User: The target is a KTSC domain-containing protein from a Saprospiraceae bacterium, possibly just one domain of it: MRHIGNIPHKNLVINVFKNDNKYILKVEIGPFEQVYKFLESDKIKGFQDIENLVNLEFTDSAFAIFDKMNAEYKKLII

The starting binder is a nanobody of 117 residues: QVQLVESGGGLVQAGGSLRLSCAASGITYDNYEMAWYRQDPGKQRALVARIGISGIIEYDDSVKGRFTISRDNAKNTVHLQMNSLKPEDTAVYYCNADDLLTREDYWGQGTQVTVSS

Predicted starting complex, target first:
């Protein structure tokens, strides 16, 4: 797995990797991580195509998922 | 330093309403979860309501339909509207802030809510 870029964000750590014919988008905050894997295609050919997917709507949705992860995380610990 | 200050507690008759407020100061980031917990004597604090960074809300089953949590990001405050209060709602209520980035967890001093029959 090869690191191909970082997408700057105020509160999230967002990195893109390539592994064979897949682009891997990792989105992180604290102990939580979301991973999205995209097959190479006419629409997904490089870092810029992944960066274009990471818009405000996407990051808002990522936060909603992290809120739910945090709720479950708190149930697992005291 | 982060500080949380609760207000709005007091004595109220059953069936009445109270509005709790929590003002947060010293926070330089808007990305934290706010919650209200309650504590009965000799028991651990229990979740009453939470509102996440995204605005997702969760209530304890015992308060659904009666309590409403809301957040004012501009004032960095959180509120708990408590309607149709019952004697079993009597407890100390704590405001909580959870910074998902740092995992730092902040608590207010608590405010007493007492519901008389």
């Amino acid at each position: 797995m090869r690191h191909i870029g970082n997408i700057p964000h105020k509160n999230l750590v967002i990195n893109v990797f390539k592994n064979d014919n897949k682009y891997i988008l990792k989105v992180e905050i604290g102990p939580f991580e979301q991973v999205y894997k995209f097959l190479e295609s006419d629409k997904i050919k490089g870092f810029q195509d992944i960066e274009n997917l990471v818009n405000l709507e996407f990051t808002d949705s990522a936060f909603a998922i992290f809120d739910k992860m945090n709720a479950e995380y708190k149930k697992l610990i005291i | 330093q982060v500080q949380l200050v609760e207000s709005g507690g007091g004595l109220v008759q059953a069936g009445g309403s109270l509005r709790l407020s929590c003002a947060a100061s010293g926070i330089t980031y808007d990305n934290y979860e706010m919650a209200w917990y309650r504590q009965d004597p000799g028991k651990q604090r229990a979740l009453v309501a939470r509102i996440g960074i995204s605005g997702i809300i969760e209530y304890d089953d015992s308060v659904k339909g009666r309590f409403t949590i809301s957040r004012d990001n501009a004032k960095n405050t959180v509120h708990l509207q408590m309607n149709s209060l019952k004697p079993e709602d009597t407890a100390v209520y704590y405001c909580n802030a959870d910074d998902l980035l740092t995992r730092e967890d902040y608590w207010g001093q608590g405010t007493q809510v007492t519901v008389s029959s």

How does it sit on the target?

Advisor: All structures and binding effects here are computed, not measured, and numbering runs sequentially along each chain instead of following an antibody scheme.

The binder's CDR2 lies against a target helix. I53 meets F63, S54 meets F63 and A64, and I56 meets A64 and K68, while I53 and S54 hydrogen-bond to the target's D67. In CDR3, D98 and R103 hydrogen-bond to the target's N70, L100 rests against its I29 and N70, and R103 covers its P31 and Y73. The target's K74 forms salt bridges with the binder's E33 and D98, with the like-charged R50 nearby. In CDR1, N31 touches the target's N11.

User: Is D98W an upgrade?

Advisor: No, it's predicted to be more of a sidegrade. Tryptophan keeps the hydrogen bond to the target's N70, still lies against K74 and reaches I77. However, this position's salt bridge disappears, as does the binder's R103 hydrogen bond to N70, so gains and losses may cancel. The starting design stays.

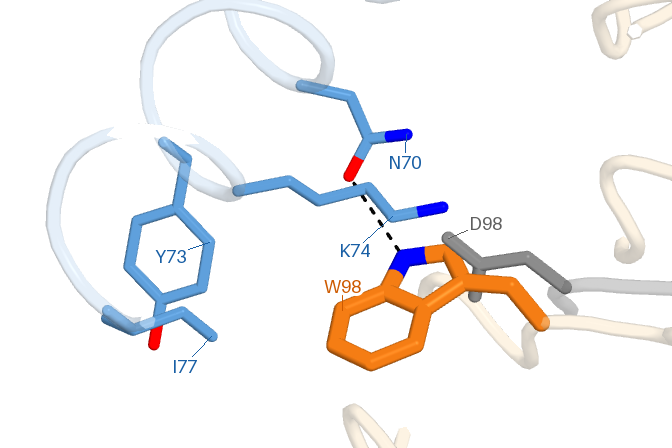
D98W, with the old side chain gray, the new one orange, and the target's N70, Y73, K74 and I77 blue. Only one of the repeated predictions is pictured each time, with dashes for its possible hydrogen bonds; the text follows the consensus of the predictions, so the two can differ.

User: What's your best estimate of how I53Y/L100K affects binding?

Advisor: It weakens it, by this estimate. The variant can't be placed reliably, so its contacts are unknown. Tyrosine adds bulk where isoleucine meets the target's F63, and lysine brings charge beside its hydrophobic I29. Either could be the trouble, and neither is kept.

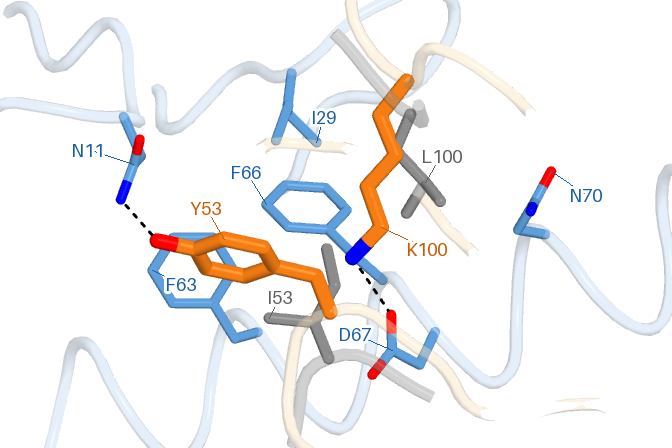
I53Y/L100K near the target's I29, F63, D67 and N70.

User: What happens to binding in the E33L/I53V/D98E/L100F variant?

Advisor: It's predicted to go down, again without a dependable binding geometry. E33L removes a salt-bridge partner of the target's K74 and D98E lengthens another, while the hydrophobic side chains facing its F63 and I29 change size. No single edit can be blamed, and all are dropped.

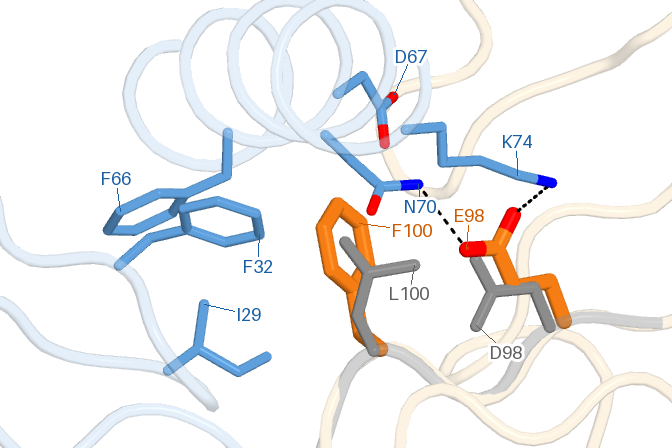
L100F and D98E among the target's I29, F32, N70 and K74.

User: After R50K/G52L/G55R/L100G, does the binder attach better?

Advisor: No, it's expected to attach less well, and where it sits is uncertain. The binder's G52 and G55 only graze the target's D67, but large side chains there might crowd CDR2. L100G also removes the side chain facing the target's I29 and N70. These are possibilities only, and the starting design stands.

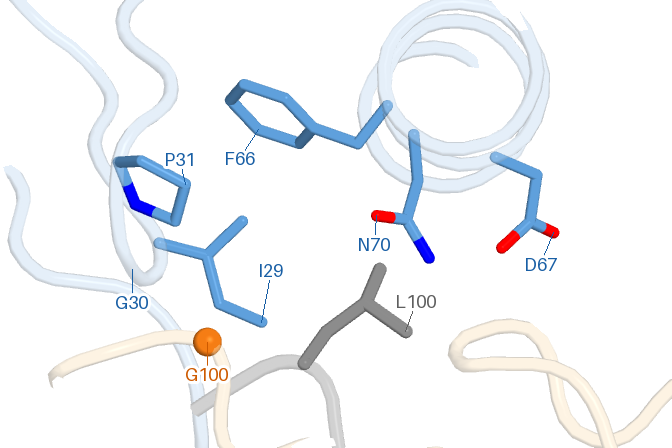
L100G beside the target's I29, F66, D67 and N70.

User: What's the verdict on L101R?

Advisor: Favourable: predicted binding improves. Leucine at this CDR3 position just brushes the target's I29 and G30, whereas arginine settles against I29. Its long carbon stem may supply that contact while the charged tip stays in water. This becomes the best design so far.

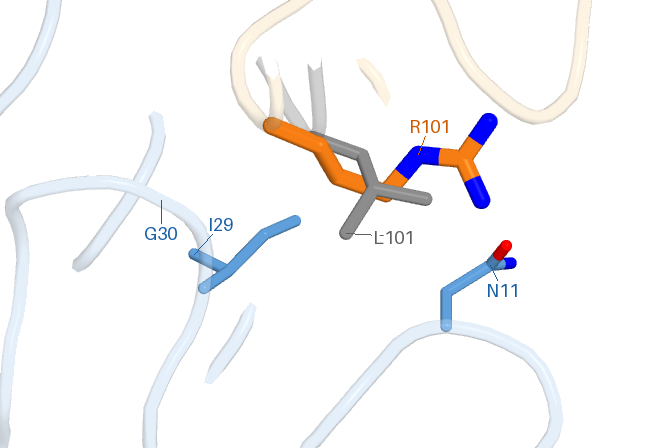
L101R with the target's N11, I29 and G30.

User: Is L100I neutral for binding?

Advisor: Yes, it's predicted to be neutral. Isoleucine keeps leucine's contacts with the target's I29 and N70 and adds F32. The two side chains are alike in size and hydrophobicity, which may be why little changes. L100 stays.

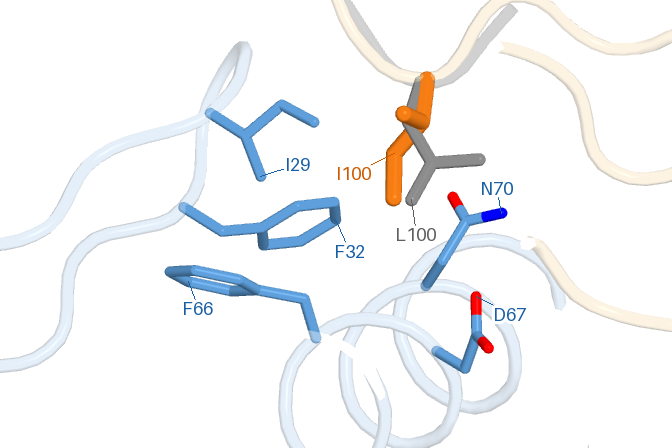
L100I facing the target's I29, F32 and N70.

User: Is D30E/Y32N/D98W/R103L an upgrade?

Advisor: Yes, a predicted upgrade. The binder's longer E30 retains the salt bridge that D30 makes with the target's K10 and also reaches N11. Position 32 has no lasting contact before or after. W98 again gives up a salt bridge, keeps its bond to the target's N70 and lies along K74 and I77. L103 loses arginine's bond to N70 but still covers P31 and Y73, whose rings suit a hydrophobic partner.

Since D98W alone is neutral, the gain presumably needs at least one of the other edits, though which is unresolved. All four join L101R in the best design so far.

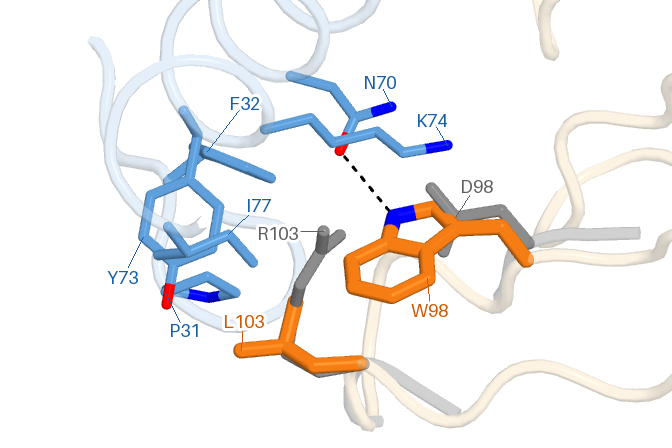
R103L and D98W against the target's P31, N70, Y73, K74 and I77.

User: Does Y29F/N31V strengthen, weaken or preserve binding?

Advisor: It strengthens it, by this estimate. In the best design so far, the binder's N31 only skims the target's N11 and I29. Valine nestles against both, a plausible fit for a small hydrophobic group. The binder's position 29 stays clear of the target, but could help shape CDR1, so the credit can't be divided. Both edits carry forward.

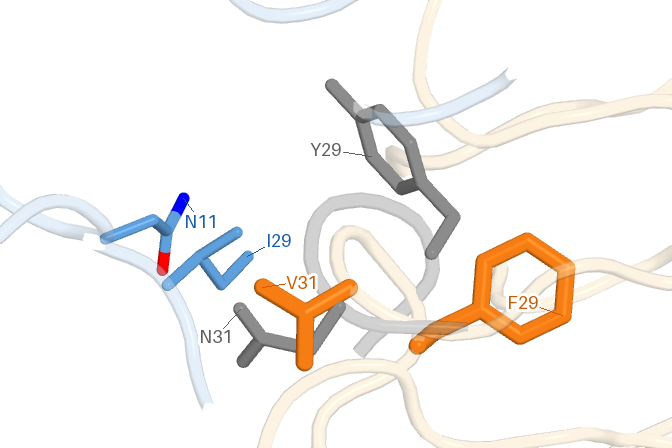
N31V and Y29F near the target's N11 and I29.

User: What happens to binding with T28N?

Advisor: It's expected to stay put. Threonine hardly reaches the target's N11, while asparagine hydrogen-bonds to it. Meanwhile the binder's R101 loses contact with the target's I29, which may offset the new bond. The edit isn't kept.

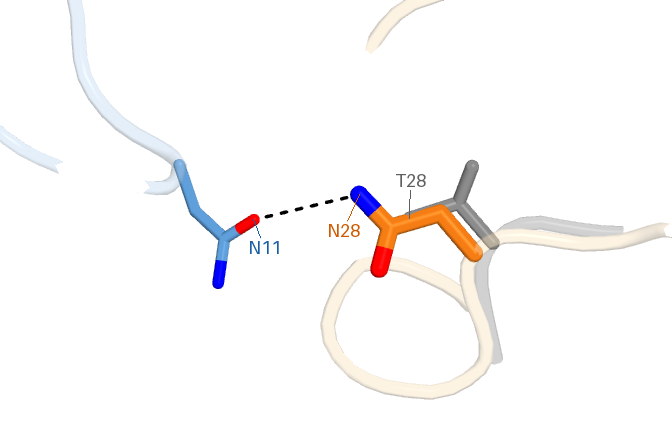
T28N beside the target's N11.

User: Does the binder attach better after T28N/E104K?

Advisor: No, about as before in the prediction. N28 again bonds to the target's N11, and the binder's position 104 stays off the interface with either charge. No loss at R101 appears this time, so perhaps the new bond is simply worth little against competing water. Neither edit is adopted.

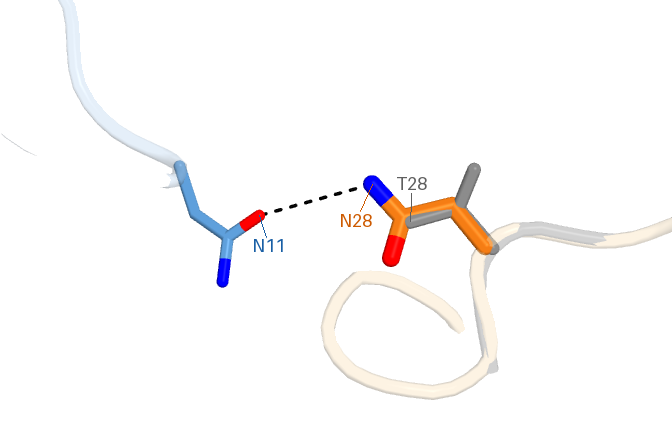
T28N, from the paired edit, with the target's N11.

User: What's the verdict on V31E/G52F/I53D/L103P?

Advisor: Very unfavourable, with much weaker predicted binding and no trustworthy placement. Negative charges replace hydrophobic side chains facing the target's I29 and F63, a ring arrives beside its D67, and proline constrains CDR3 opposite its P31 and Y73. Any of these could contribute, and all are discarded.

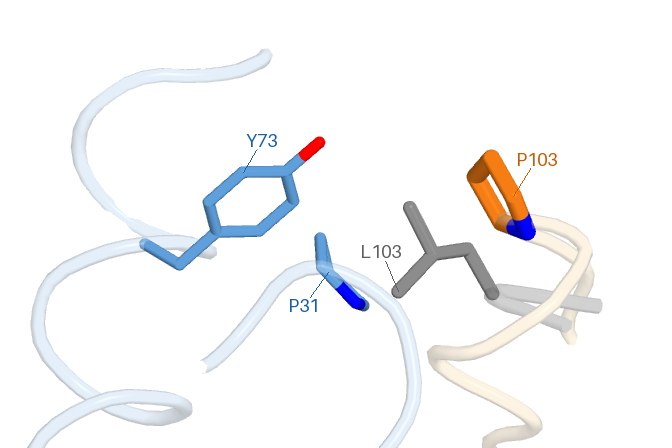
L103P, laid onto the earlier design's pose, with the target's P31 and Y73.

User: Is R50W a neutral change?

Advisor: No, it's predicted to be detrimental. It removes a positive charge near the target's K74, which sounds helpful, but tryptophan finds no stable contact. The binder's L100, which by now rests against the target's F32, also loses that contact. Arginine may help support the binding loops, or the ring may disturb them. R50 stays.

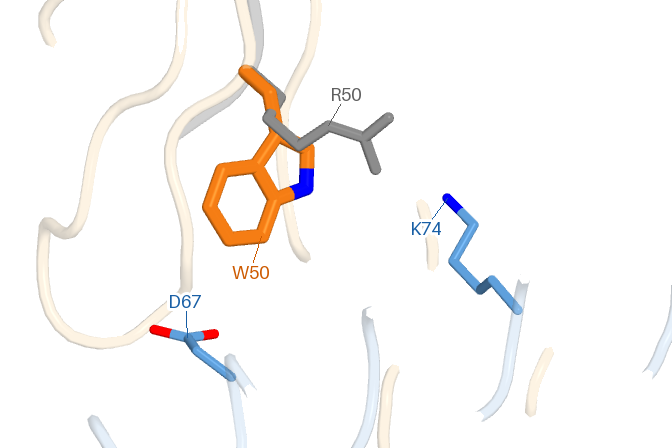
R50W near the target's D67 and K74.

User: Is L103G an upgrade?

Advisor: No, a predicted downgrade. Glycine has no side chain to cover the target's P31 and Y73, and the binder's L100 again slips away from the target's F32. Lost packing and a floppier CDR3 are plausible causes. L103 is retained.

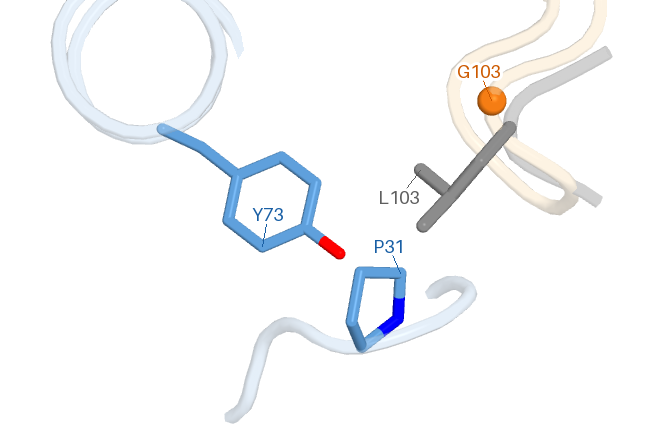
L103G opposite the target's P31 and Y73.

User: What's your best estimate for E30D/V31T/I56S/W98F?

Advisor: Binding weakens greatly, by this estimate. The binder's D30 keeps the salt bridge to the target's K10, and T31 still meets N11 and I29, though with a more polar side chain. S56 trades contact with A64 and K68 for a hydrogen bond to D67. F98 touches N70 and K74, but lacks the ring NH that lets tryptophan donate a hydrogen bond, and it no longer reaches I77. The losses may add up, but this trial can't separate them. None of the edits is kept.

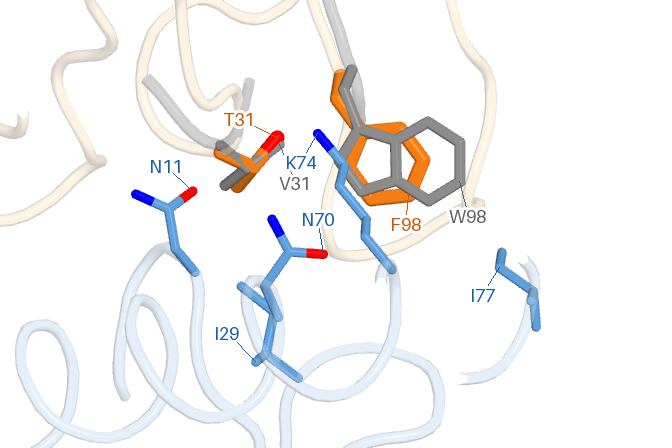
W98F and V31T with the target's N11, I29, N70, K74 and I77.

User: What happens to binding with L100F?

Advisor: It's predicted to go down. Leucine meets the target's F32 and N70, and phenylalanine touches those plus I29, F66 and D67, so the contacts alone don't explain the drop. With isoleucine tolerated earlier, one inference is that this spot suits a medium aliphatic side chain and a rigid ring crowds it. L100 stays.

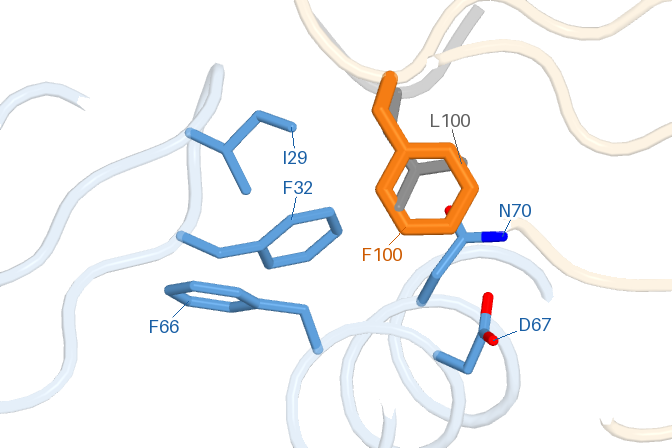
L100F among the target's I29, F32, F66, D67 and N70.

User: Does the binder attach better after E58T?

Advisor: No, it's expected to attach about as before. Neither side chain at this CDR2 position holds a contact with the target, so removing the charge seems to matter little. The best design so far is unchanged.

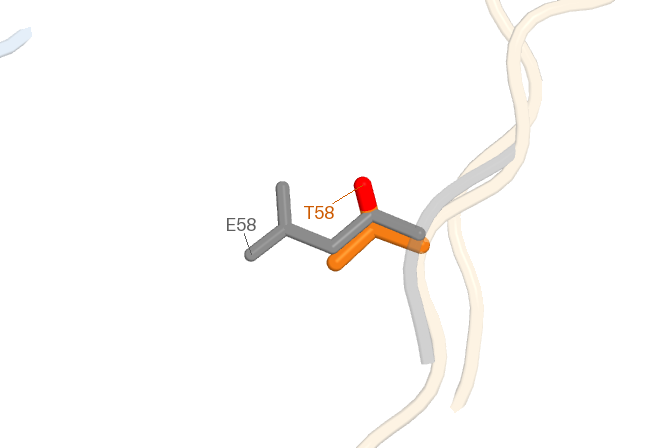
E58T, with no target residue close enough to be drawn.

User: What's the verdict on G52L/L100P?

Advisor: Strongly unfavourable: predicted binding is far weaker. L52 presses against the target's D67, which glycine only grazes. P100 gives up leucine's packing against the target's F32 and N70, merely brushing I29, G30, P31 and N70. The binder's V31 also loses the target's I29, and its I56 loses A64. Changes across all the CDRs suggest a shifted fit, which either edit might cause. Both are dropped.

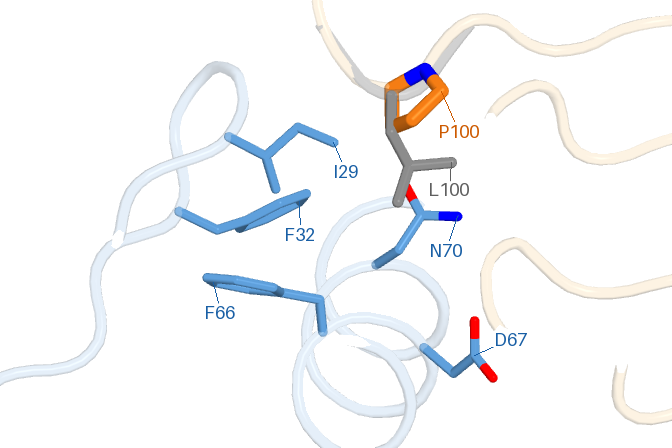
L100P near the target's I29, F32, F66, D67 and N70.

User: Is I56S neutral for binding?

Advisor: Yes, neutral in the prediction. Serine gives up isoleucine's contacts with the target's A64 and K68, but its hydroxyl bonds to D67, apparently an even trade. This suggests I56S alone doesn't account for the large drop with E30D/V31T/I56S/W98F. I56 stays.

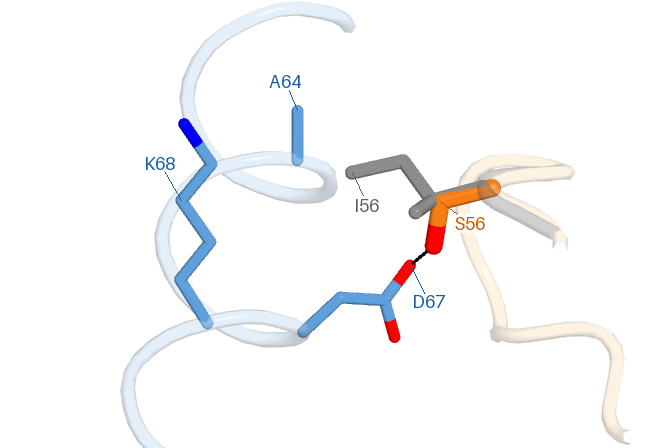
I56S beside the target's A64, D67 and K68.

User: Is I53H/I56L/L100M/L103I an upgrade?

Advisor: No, it's a predicted downgrade. The binder's H53 preserves the contact with the target's F63 and the backbone bond to D67, and I103 still covers P31 and Y73. L56 keeps K68 but exchanges A64 for D67, while M100 keeps N70 but exchanges F32 for F63. The binder's S54 also loses the target's F63. Small changes in shape may together loosen the fit, with no one edit singled out. None carries forward.

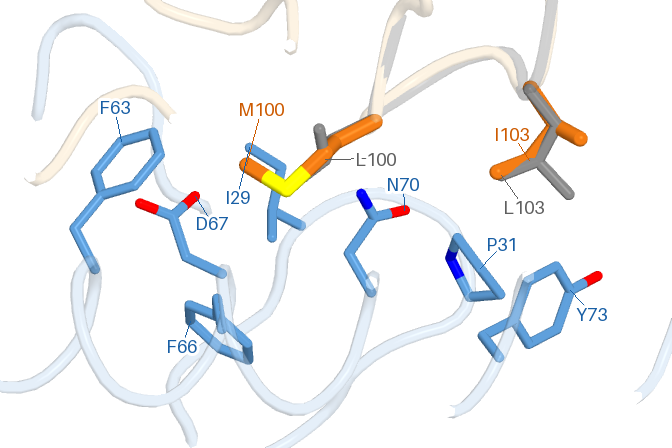
L100M and L103I with the target's P31, F63, N70 and Y73.

User: Which design is best overall?

Advisor: The one carrying Y29F/D30E/N31V/Y32N/D98W/L101R/R103L. It's predicted to bind far better than the starting design, and its interface is modelled with confidence.

Its sequence is: QVQLVESGGGLVQAGGSLRLSCAASGITFEVNEMAWYRQDPGKQRALVARIGISGIIEYDDSVKGRFTISRDNAKNTVHLQMNSLKPEDTAVYYCNAWDLRTLEDYWGQGTQVTVSS

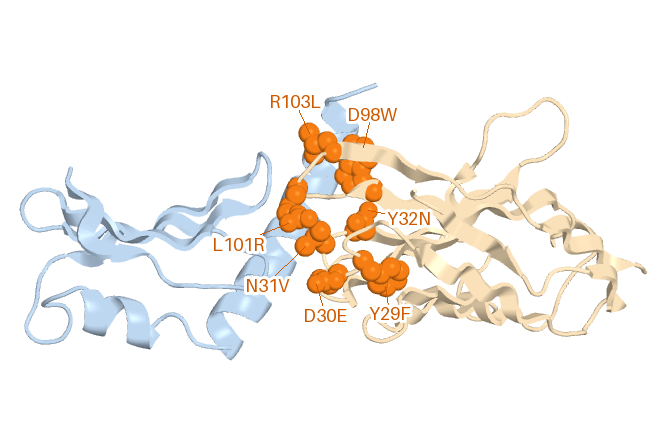
The final complex, with the target pale blue, the binder pale orange and the side chains that differ from the start as orange spheres.

User: So what does this target want from a binder?

Advisor: The predictions favour close-fitting, largely hydrophobic contacts with a few polar anchors. In CDR3, that means leucine or isoleucine at 100 by the target's F32 and N70, arginine at 101 against I29, and a side chain such as leucine at 103 over P31 and Y73. Tryptophan at 98 bonds to N70 and spans K74 and I77, though it brings no gain alone.

In CDR1, the favoured design has a small hydrophobic V31 against the target's N11 and I29, with acidic E30 and E33 paired to K10 and K74. These choices aren't tested singly. In CDR2, it keeps I53 and S54 against the target's F63 and bonded to D67, while position 56 accepts either isoleucine's packing or serine's hydrogen bond.

The predictions argue against phenylalanine at binder position 100, glycine at 103 and tryptophan at 50. Bulk at 52, proline in CDR3 and charge at 31, 53 or 100 also look risky, though they appear only in combinations. An added contact, or the removal of an apparent repulsion, doesn't by itself promise better predicted binding.